# Reshaping a minibinder against a Fusobacterium protein

The starting design is a 93-residue minibinder that lays two helices and a loop against a cyclic nucleotide-binding domain-containing protein from Fusobacterium.

Target: MKEIITIDETLKKKIAVFGALTRDEITELLGYMERREYQAGEKIFLQNSSPENIYIVETGEVDFIYNGKKENYLLKKYTVGDCFGEIALLGIISNFGDCIAKDKISLLQLSKFSFHKLSKENNKLFTKLLFNITREICRYNYNLTNNFIEKLEKNIV

Starting binder: GDDDLTLKLIKLALFLILFQELFQHSPFSIDDDKIKKAYKKYLKGLKDFIDFPDFDDDNDEIIKVLKKLLDAVVELLEAIKEFYKKNKKKKDQ

Modelled complex:
């Protein structure tokens, strides 16, 4: 039996990929998801493994680490409301690094199976979710590109 | 319809993912006017999409914004391709 997932208004506001969803739409979307707790140091997924879920941090922090031949690199930290795992899952590519629970955490997880099921059962809600995910990827690309252009123009002019 | 919009969103997301991976050969560290212009057009396309009102039933306007952004993507890729083609010729001569 699947537990009914609820989240409070503070968390809702931090989850960018839930943007502009109604209360009923969020409730339905959460019905496709599972909540899972991880202990400090537990690996959520491994470098080079196949993507299995899109994840949202409910509580705690997650470290994204690339394991190189000589040393490991902390590439990014995910905190409450952040979404991760979407890049490998949407890109149909292997996970680029390890995601490891920094402390005791709780994640909301949308499996690739449930992601597909949502697309078939409620395509409008699926498209809203995909739009929000794509917008967050656009924001990352905009900030990265804009910072480089600003740096270039200051150095050249 | 919704299926056409979904496909365009998936295509855009895939491009953005791949473009993040290619950023180490950053064209804006390259002093080329065509690439700089294409980057600014791409930036504007990204901002127009980011700033688009939250998704609702008006698919025609979002499809126009997506098409404009995807066209900017193509223009940027062509500018990068032309730049590397020119620099290969200079190196060979």

The binder's first helix offers mostly leucines and isoleucines to the target's Ile87, Gly91 and the stretch from Phe126 to Phe148. Its second helix follows the target from Phe131 to Glu153, and the loop after it meets the target's Arg135. All structures and outcomes here are computed, and none has been checked by experiment.

Each variant is compared with the working design, the best so far. Mutations are always in the binder; Ala20 and residues numbered 87 or higher are the target's.

## Met17, Ile23 and Ala50

What happens with methionine in place of Ile17, isoleucine in place of Phe23 and alanine in place of Ile50? Ile17 rests on the target's Ile87, Phe23 on Leu144 and Phe148, and Ile50 on Cys138, Arg139 and Tyr142.

Computed binding goes down. Met17 adds Ile93, but Ile23 only grazes Thr145, and Ala50 keeps just Arg139, with a backbone hydrogen bond. Lost nonpolar cover may be the cost.

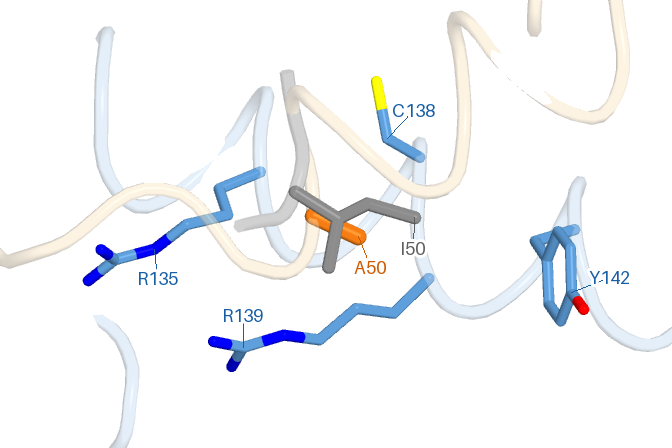
Alanine in place of Ile50 by Arg135, Cys138, Arg139 and Tyr142, with the old side chain gray, the new orange and the target blue. Dashes in these pictures mark polar contacts in a single prediction; the discussion ignores those that don't recur across predictions.

## Met5, His28 and Thr50

How about methionine in place of Leu5, histidine in place of Phe28 and threonine in place of Ile50? Leu5 touches the target's Thr127, Phe28 brushes Phe148, and Ile50 sits as before.

The set is predicted to be damaging. Met5 keeps Thr127 and His28 stays peripheral, while Thr50 touches Arg135 and Arg139. Position 50 again loses Cys138 and Tyr142, suggesting that it needs a larger hydrophobic side chain.

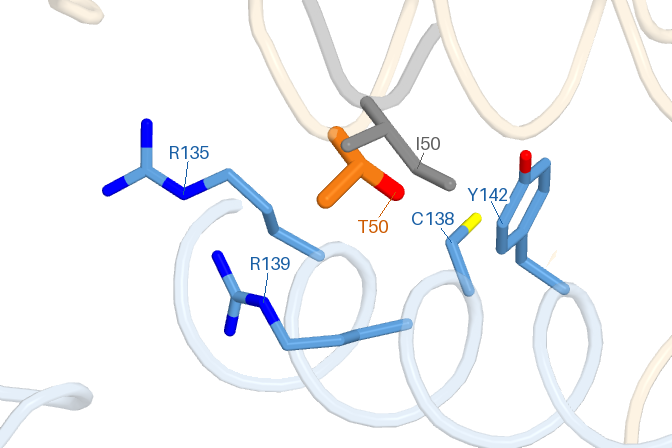
Threonine in place of Ile50, near the target's Arg135, Cys138, Arg139 and Tyr142.

## Arg43 and Ile52

What comes of arginine in place of Leu43 and isoleucine in place of Phe52? Leu43 lies against the target's Tyr142, Thr145 and Asn146; Phe52's backbone hydrogen-bonds to Arg135.

Computed binding goes up, and this becomes the working design. Arg43 hydrogen-bonds to all three of leucine's partners and reaches Ile149, so a long side chain with a polar tip seems to suit this hydroxyl- and amide-rich patch. Ile52 keeps the backbone bond and adds Phe131. Either mutation could be responsible.

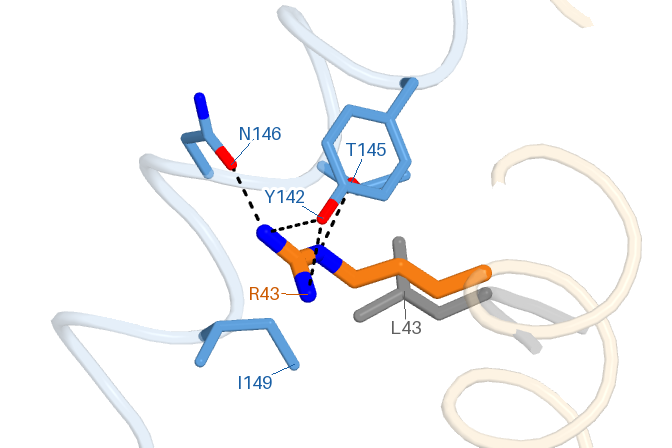
Arginine in place of Leu43, with the target's Tyr142, Thr145, Asn146 and Ile149.

## Arg36, Leu40 and Pro55

Now take arginine in place of Lys36, leucine in place of Lys40 and proline in place of Phe55. Lys36 touches the target's Leu152, Lys40 skims Ile149 and Leu152, and Phe55 covers Thr127, Lys128 and Phe131. Which way does the prediction move?

These mutations are predicted to be advantageous and are carried forward. Arg36 and Leu40 keep the same neighbors, Pro55 meets Ala20 and Phe131, and the binder's Asp57 loses its salt bridge to Lys124. The contacts offer no clear explanation.

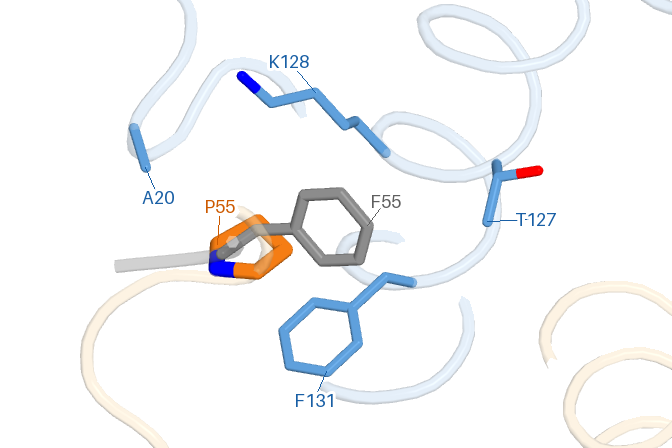
Proline in place of Phe55, with the target's Ala20, Thr127, Lys128 and Phe131.

## Phe46 and Glu54

Leu46 nestles among the target's Cys138, Asn141 and Tyr142, while Asp54 now only brushes Ala20. What follows from phenylalanine in place of Leu46 and glutamate in place of Asp54?

Computed binding falls sharply, and no reliable complex emerges. The ring may be too bulky for leucine's niche, though the glutamate cannot be cleared.

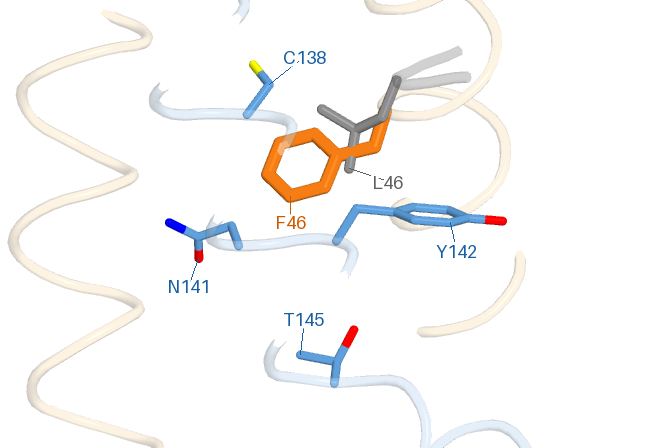
Phenylalanine in place of Leu46, by the target's Cys138, Asn141, Tyr142 and Thr145.

## Asp14 and Ala39

What about aspartate in place of Leu14, which lies on the target's Gly91, and alanine in place of Tyr39, which covers Thr145 and Phe148?

The prediction is for damage. Asp14 makes only faint contact with Leu90 and Gly91, a nonpolar spot that probably disfavors charge. Ala39 trades Thr145 for Ile149, and the binder's Arg43 loses its hydrogen bonds to Tyr142 and Thr145, hinting that the tyrosine helps position it.

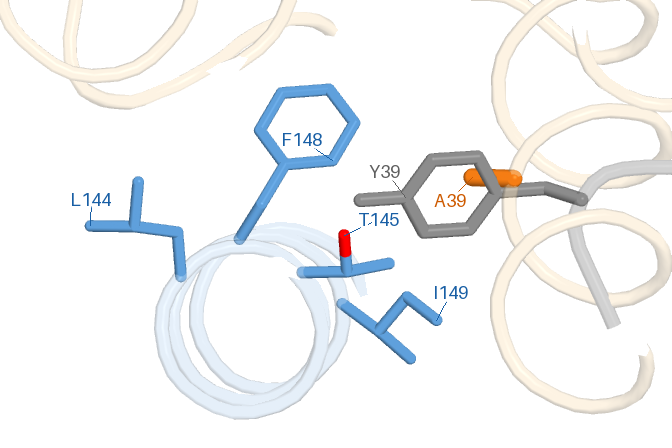
Alanine in place of Tyr39, with the target's Leu144, Thr145, Phe148 and Ile149.

## Tyr6 and Asp42

Thr6 touches the target's Phe126 and hydrogen-bonds to Thr127; Tyr42 hydrogen-bonds to Asn141 and touches Thr145. How does the binder fare with tyrosine in place of Thr6 and aspartate in place of Tyr42?

Computed binding drops steeply, leaving the binder's placement uncertain. Crowding at position 6 or a charge near the interface at 42 could be the cause.

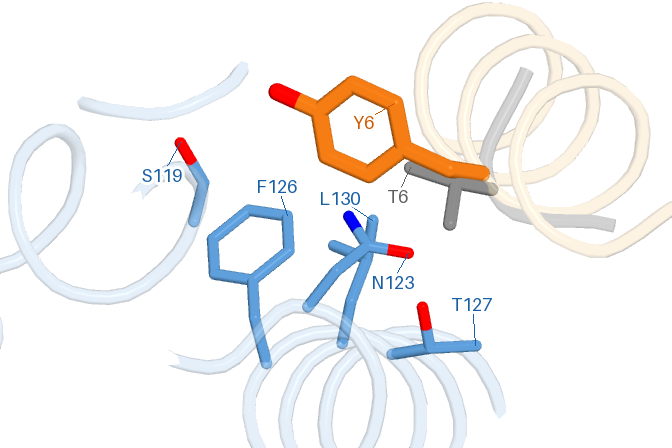
Tyrosine in place of Thr6, among the target's Ser119, Asn123, Phe126, Thr127 and Leu130.

## Gly30, Val49 and Ala62

What happens with glycine in place of Ile30, valine in place of Phe49 and alanine in place of Ile62? Ile30 meets the target's Phe148, Lys151 and Leu152, Phe49 spans Phe131, Thr134, Arg135 and Cys138, and Ile62 touches Phe131.

Down goes computed binding. Gly30 has only a backbone hydrogen bond to Asn155, Val49 keeps just Cys138, and Ala62 hardly reaches Phe131. The combined loss of packing is a plausible reason.

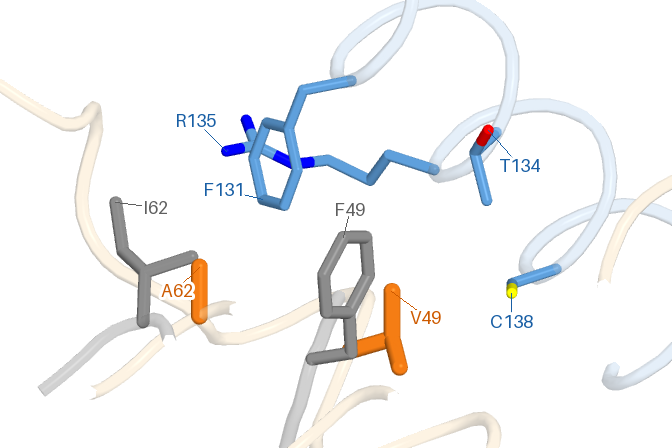
Valine in place of Phe49 and alanine in place of Ile62, with the target's Phe131, Thr134, Arg135 and Cys138.

## Thr30, Phe55 and Asp62

Consider threonine in place of Ile30, phenylalanine in place of Pro55 and aspartate in place of Ile62. Ile30 still lies by the target's Phe148, Lys151 and Leu152, Pro55 by Ala20 and Phe131, and Ile62 by Phe131. What results?

This variant is predicted to be damaging too. Thr30 loses Lys151, Phe55 touches only Phe131, and Asp62 has no lasting contact. A carboxylate is probably a poor neighbor for the target's aromatic ring.

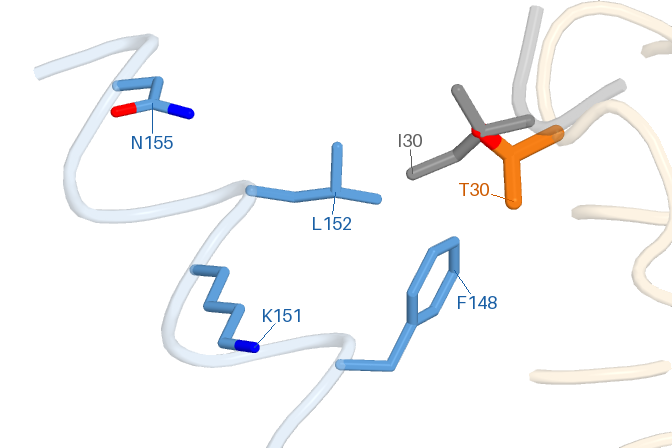
Threonine in place of Ile30, near the target's Phe148, Lys151, Leu152 and Asn155.

## Tyr40, Ile46 and Phe62

What of tyrosine in place of Leu40, isoleucine in place of Leu46 and phenylalanine in place of Ile62? Leu40 skims the target's Ile149 and Leu152, Leu46 meets Cys138, Asn141 and Tyr142, and Ile62 meets Phe131.

Computed binding goes far down. Tyr40 settles on Ile149 and Phe62 keeps Phe131, but Ile46 loses Asn141, as does the hydrogen bond from the binder's Gln20. Position 46 may need leucine's particular shape, though these modest shifts hardly explain so large a fall.

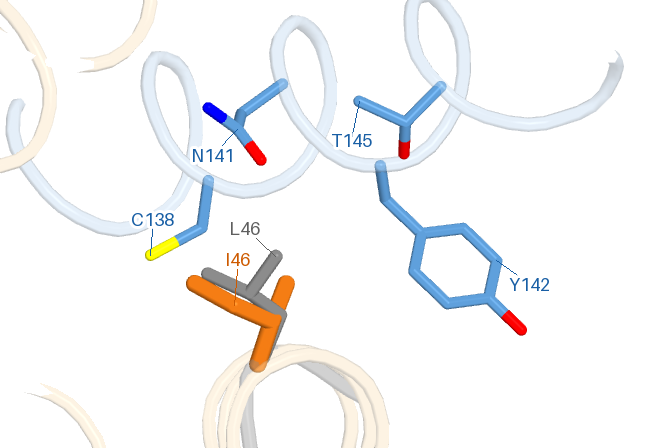
Isoleucine in place of Leu46, with the target's Cys138, Asn141, Tyr142 and Thr145.

## Leu23, Val35 and Val55

Phe23 and Ile35 have no persistent target contact in the working design, while Pro55 touches Ala20 and Phe131. What do leucine in place of Phe23, valine in place of Ile35 and valine in place of Pro55 bring?

Computed binding rises, making this the working design. None of the new residues holds onto the target. Instead, the binder's Gln24 gains Leu144 and Pro27 gains Phe148, while Gln20 and Tyr42 lose contacts. The benefit may be indirect, through a resettling of the first helix.

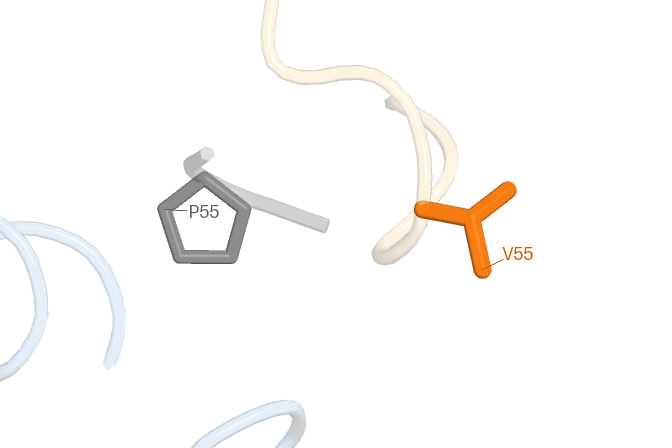
Valine in place of Pro55, with the old binder laid onto the new pose and no target residue close enough to draw.

## Leu26, Gly30 and Val49

What about leucine in place of Ser26, glycine in place of Ile30 and valine in place of Phe49? Ser26 and Ile30 now lack stable target contacts, while Phe49 still spans Phe131, Thr134, Arg135 and Cys138.

Together they are predicted to be damaging. Leu26 stays clear, Gly30 grazes Phe148 and Val49 retains only Cys138. The binder's Pro27 loses Phe148 and Phe28 loses Asn147, perhaps because glycine loosens the adjoining loop.

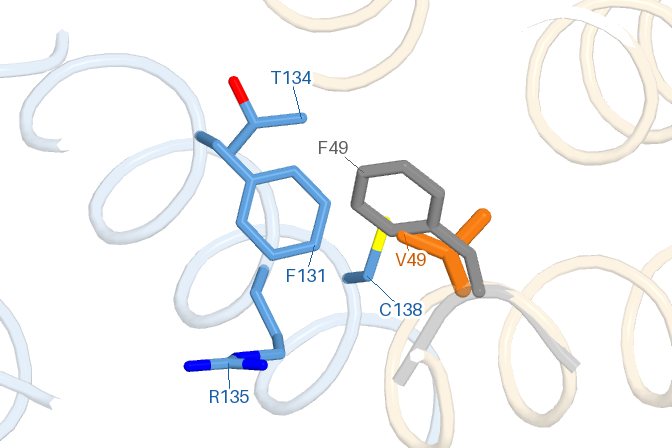
Valine in place of Phe49, by the target's Phe131, Thr134, Arg135 and Cys138.

## Tyr10, Leu26 and Val49

And if leucine in place of Ser26 and valine in place of Phe49 come with tyrosine in place of Ile10, which touches the target's Leu130?

This combination is predicted to be tolerated, with computed binding about level, and is not adopted. Tyr10 keeps Leu130 and hydrogen-bonds to the backbone of Leu90; Leu26 and Val49 behave as before. Either tyrosine offsets the lost packing, or glycine caused much of the previous decline.

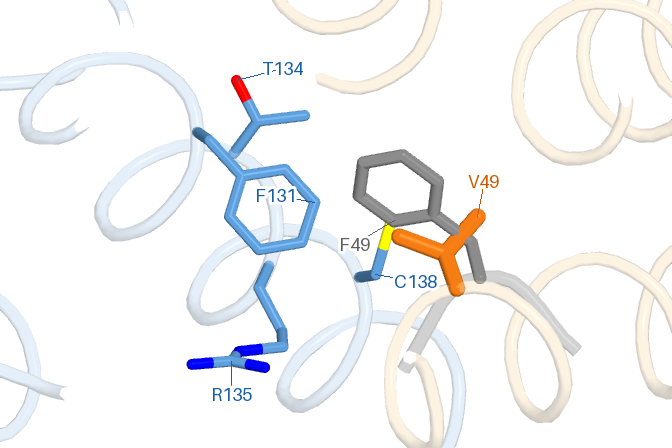
Valine in place of Phe49 in this variant, with the target's Phe131, Thr134, Arg135 and Cys138.

## Thr3, Gly46 and Glu49

Asp3 brushes the target's Asn123, while Leu46 and Phe49 flank Cys138. What is the effect of threonine in place of Asp3, glycine in place of Leu46 and glutamate in place of Phe49?

Computed binding plunges, with no dependable bound arrangement. Glycine likely leaves a cavity and weakens the helix, while glutamate brings charge to a largely nonpolar contact.

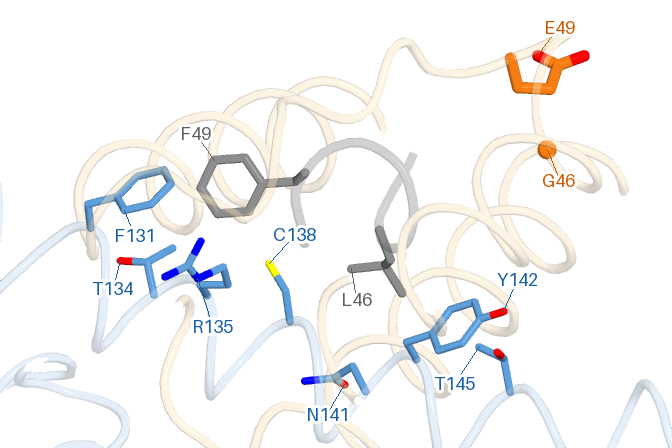
Glutamate in place of Phe49 and glycine in place of Leu46, laid onto the earlier design's pose by the target's Phe131, Thr134, Arg135, Cys138, Asn141, Tyr142 and Thr145.

## Ile20 and Gly30

How does isoleucine in place of Gln20, which lightly touches the target's Tyr140 and Asn141, fare alongside glycine in place of the uncontacted Ile30?

Computed binding declines. Ile20 packs against Tyr140 and Leu144, and Gly30 skims Leu152, but the binder's Pro27 loses Phe148 and Phe28 loses Asn147 and Lys151. Glycine is again a suspect, though never tested alone.

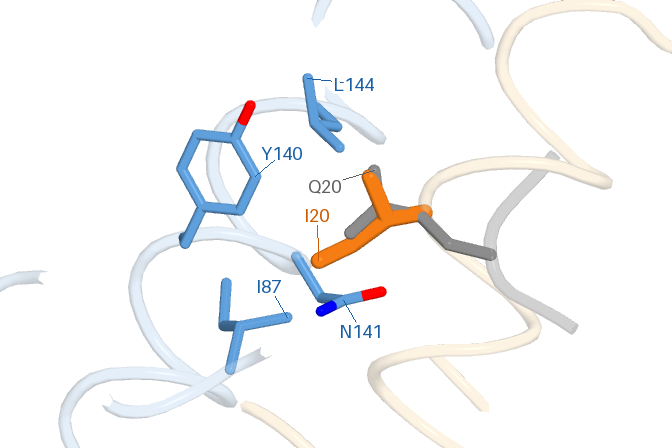
Isoleucine in place of Gln20, with the target's Ile87, Tyr140, Asn141 and Leu144.

## What this target wants

The best design carries Leu23, Val35, Arg36, Leu40, Arg43, Ile52 and Val55. Its computed binding is far above the start's, and its interface is modelled with confidence.

Final binder: GDDDLTLKLIKLALFLILFQELLQHSPFSIDDDKVRKAYLKYRKGLKDFIDIPDVDDDNDEIIKVLKKLLDAVVELLEAIKEFYKKNKKKKDQ

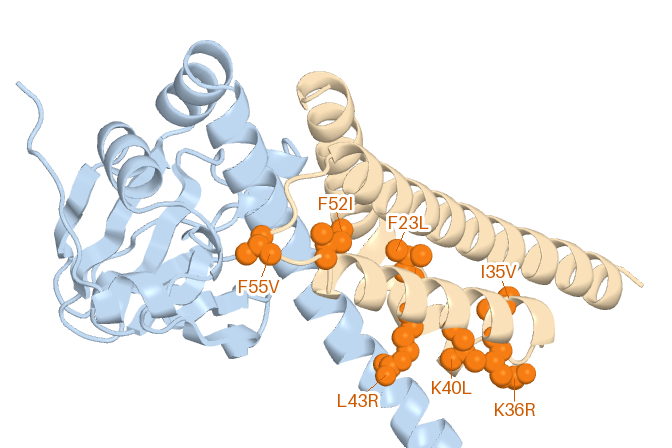
The final complex, with the target pale blue, the binder pale orange and side chains that differ from the start as orange spheres.

The predictions favor hydrophobic residues at binder positions 9, 14, 16 and 17, with a small hydrogen-bonding threonine at 6. Along the second helix they favor Tyr39, Arg43 bonding to the target's polar patch, and Leu46 and Ile50 against Cys138 and Tyr142. The binder's Ile52 and Ile62 cover the target's Phe131, as does Phe49, although valine at 49 is tolerated in one setting.

Because mutations came in groups, individual blame remains an inference. Still, the predictions argue against replacing the binder's Leu46, shrinking Tyr39 or Ile50, putting glycine at 30, or placing acidic side chains at 14, 42, 49 or 62.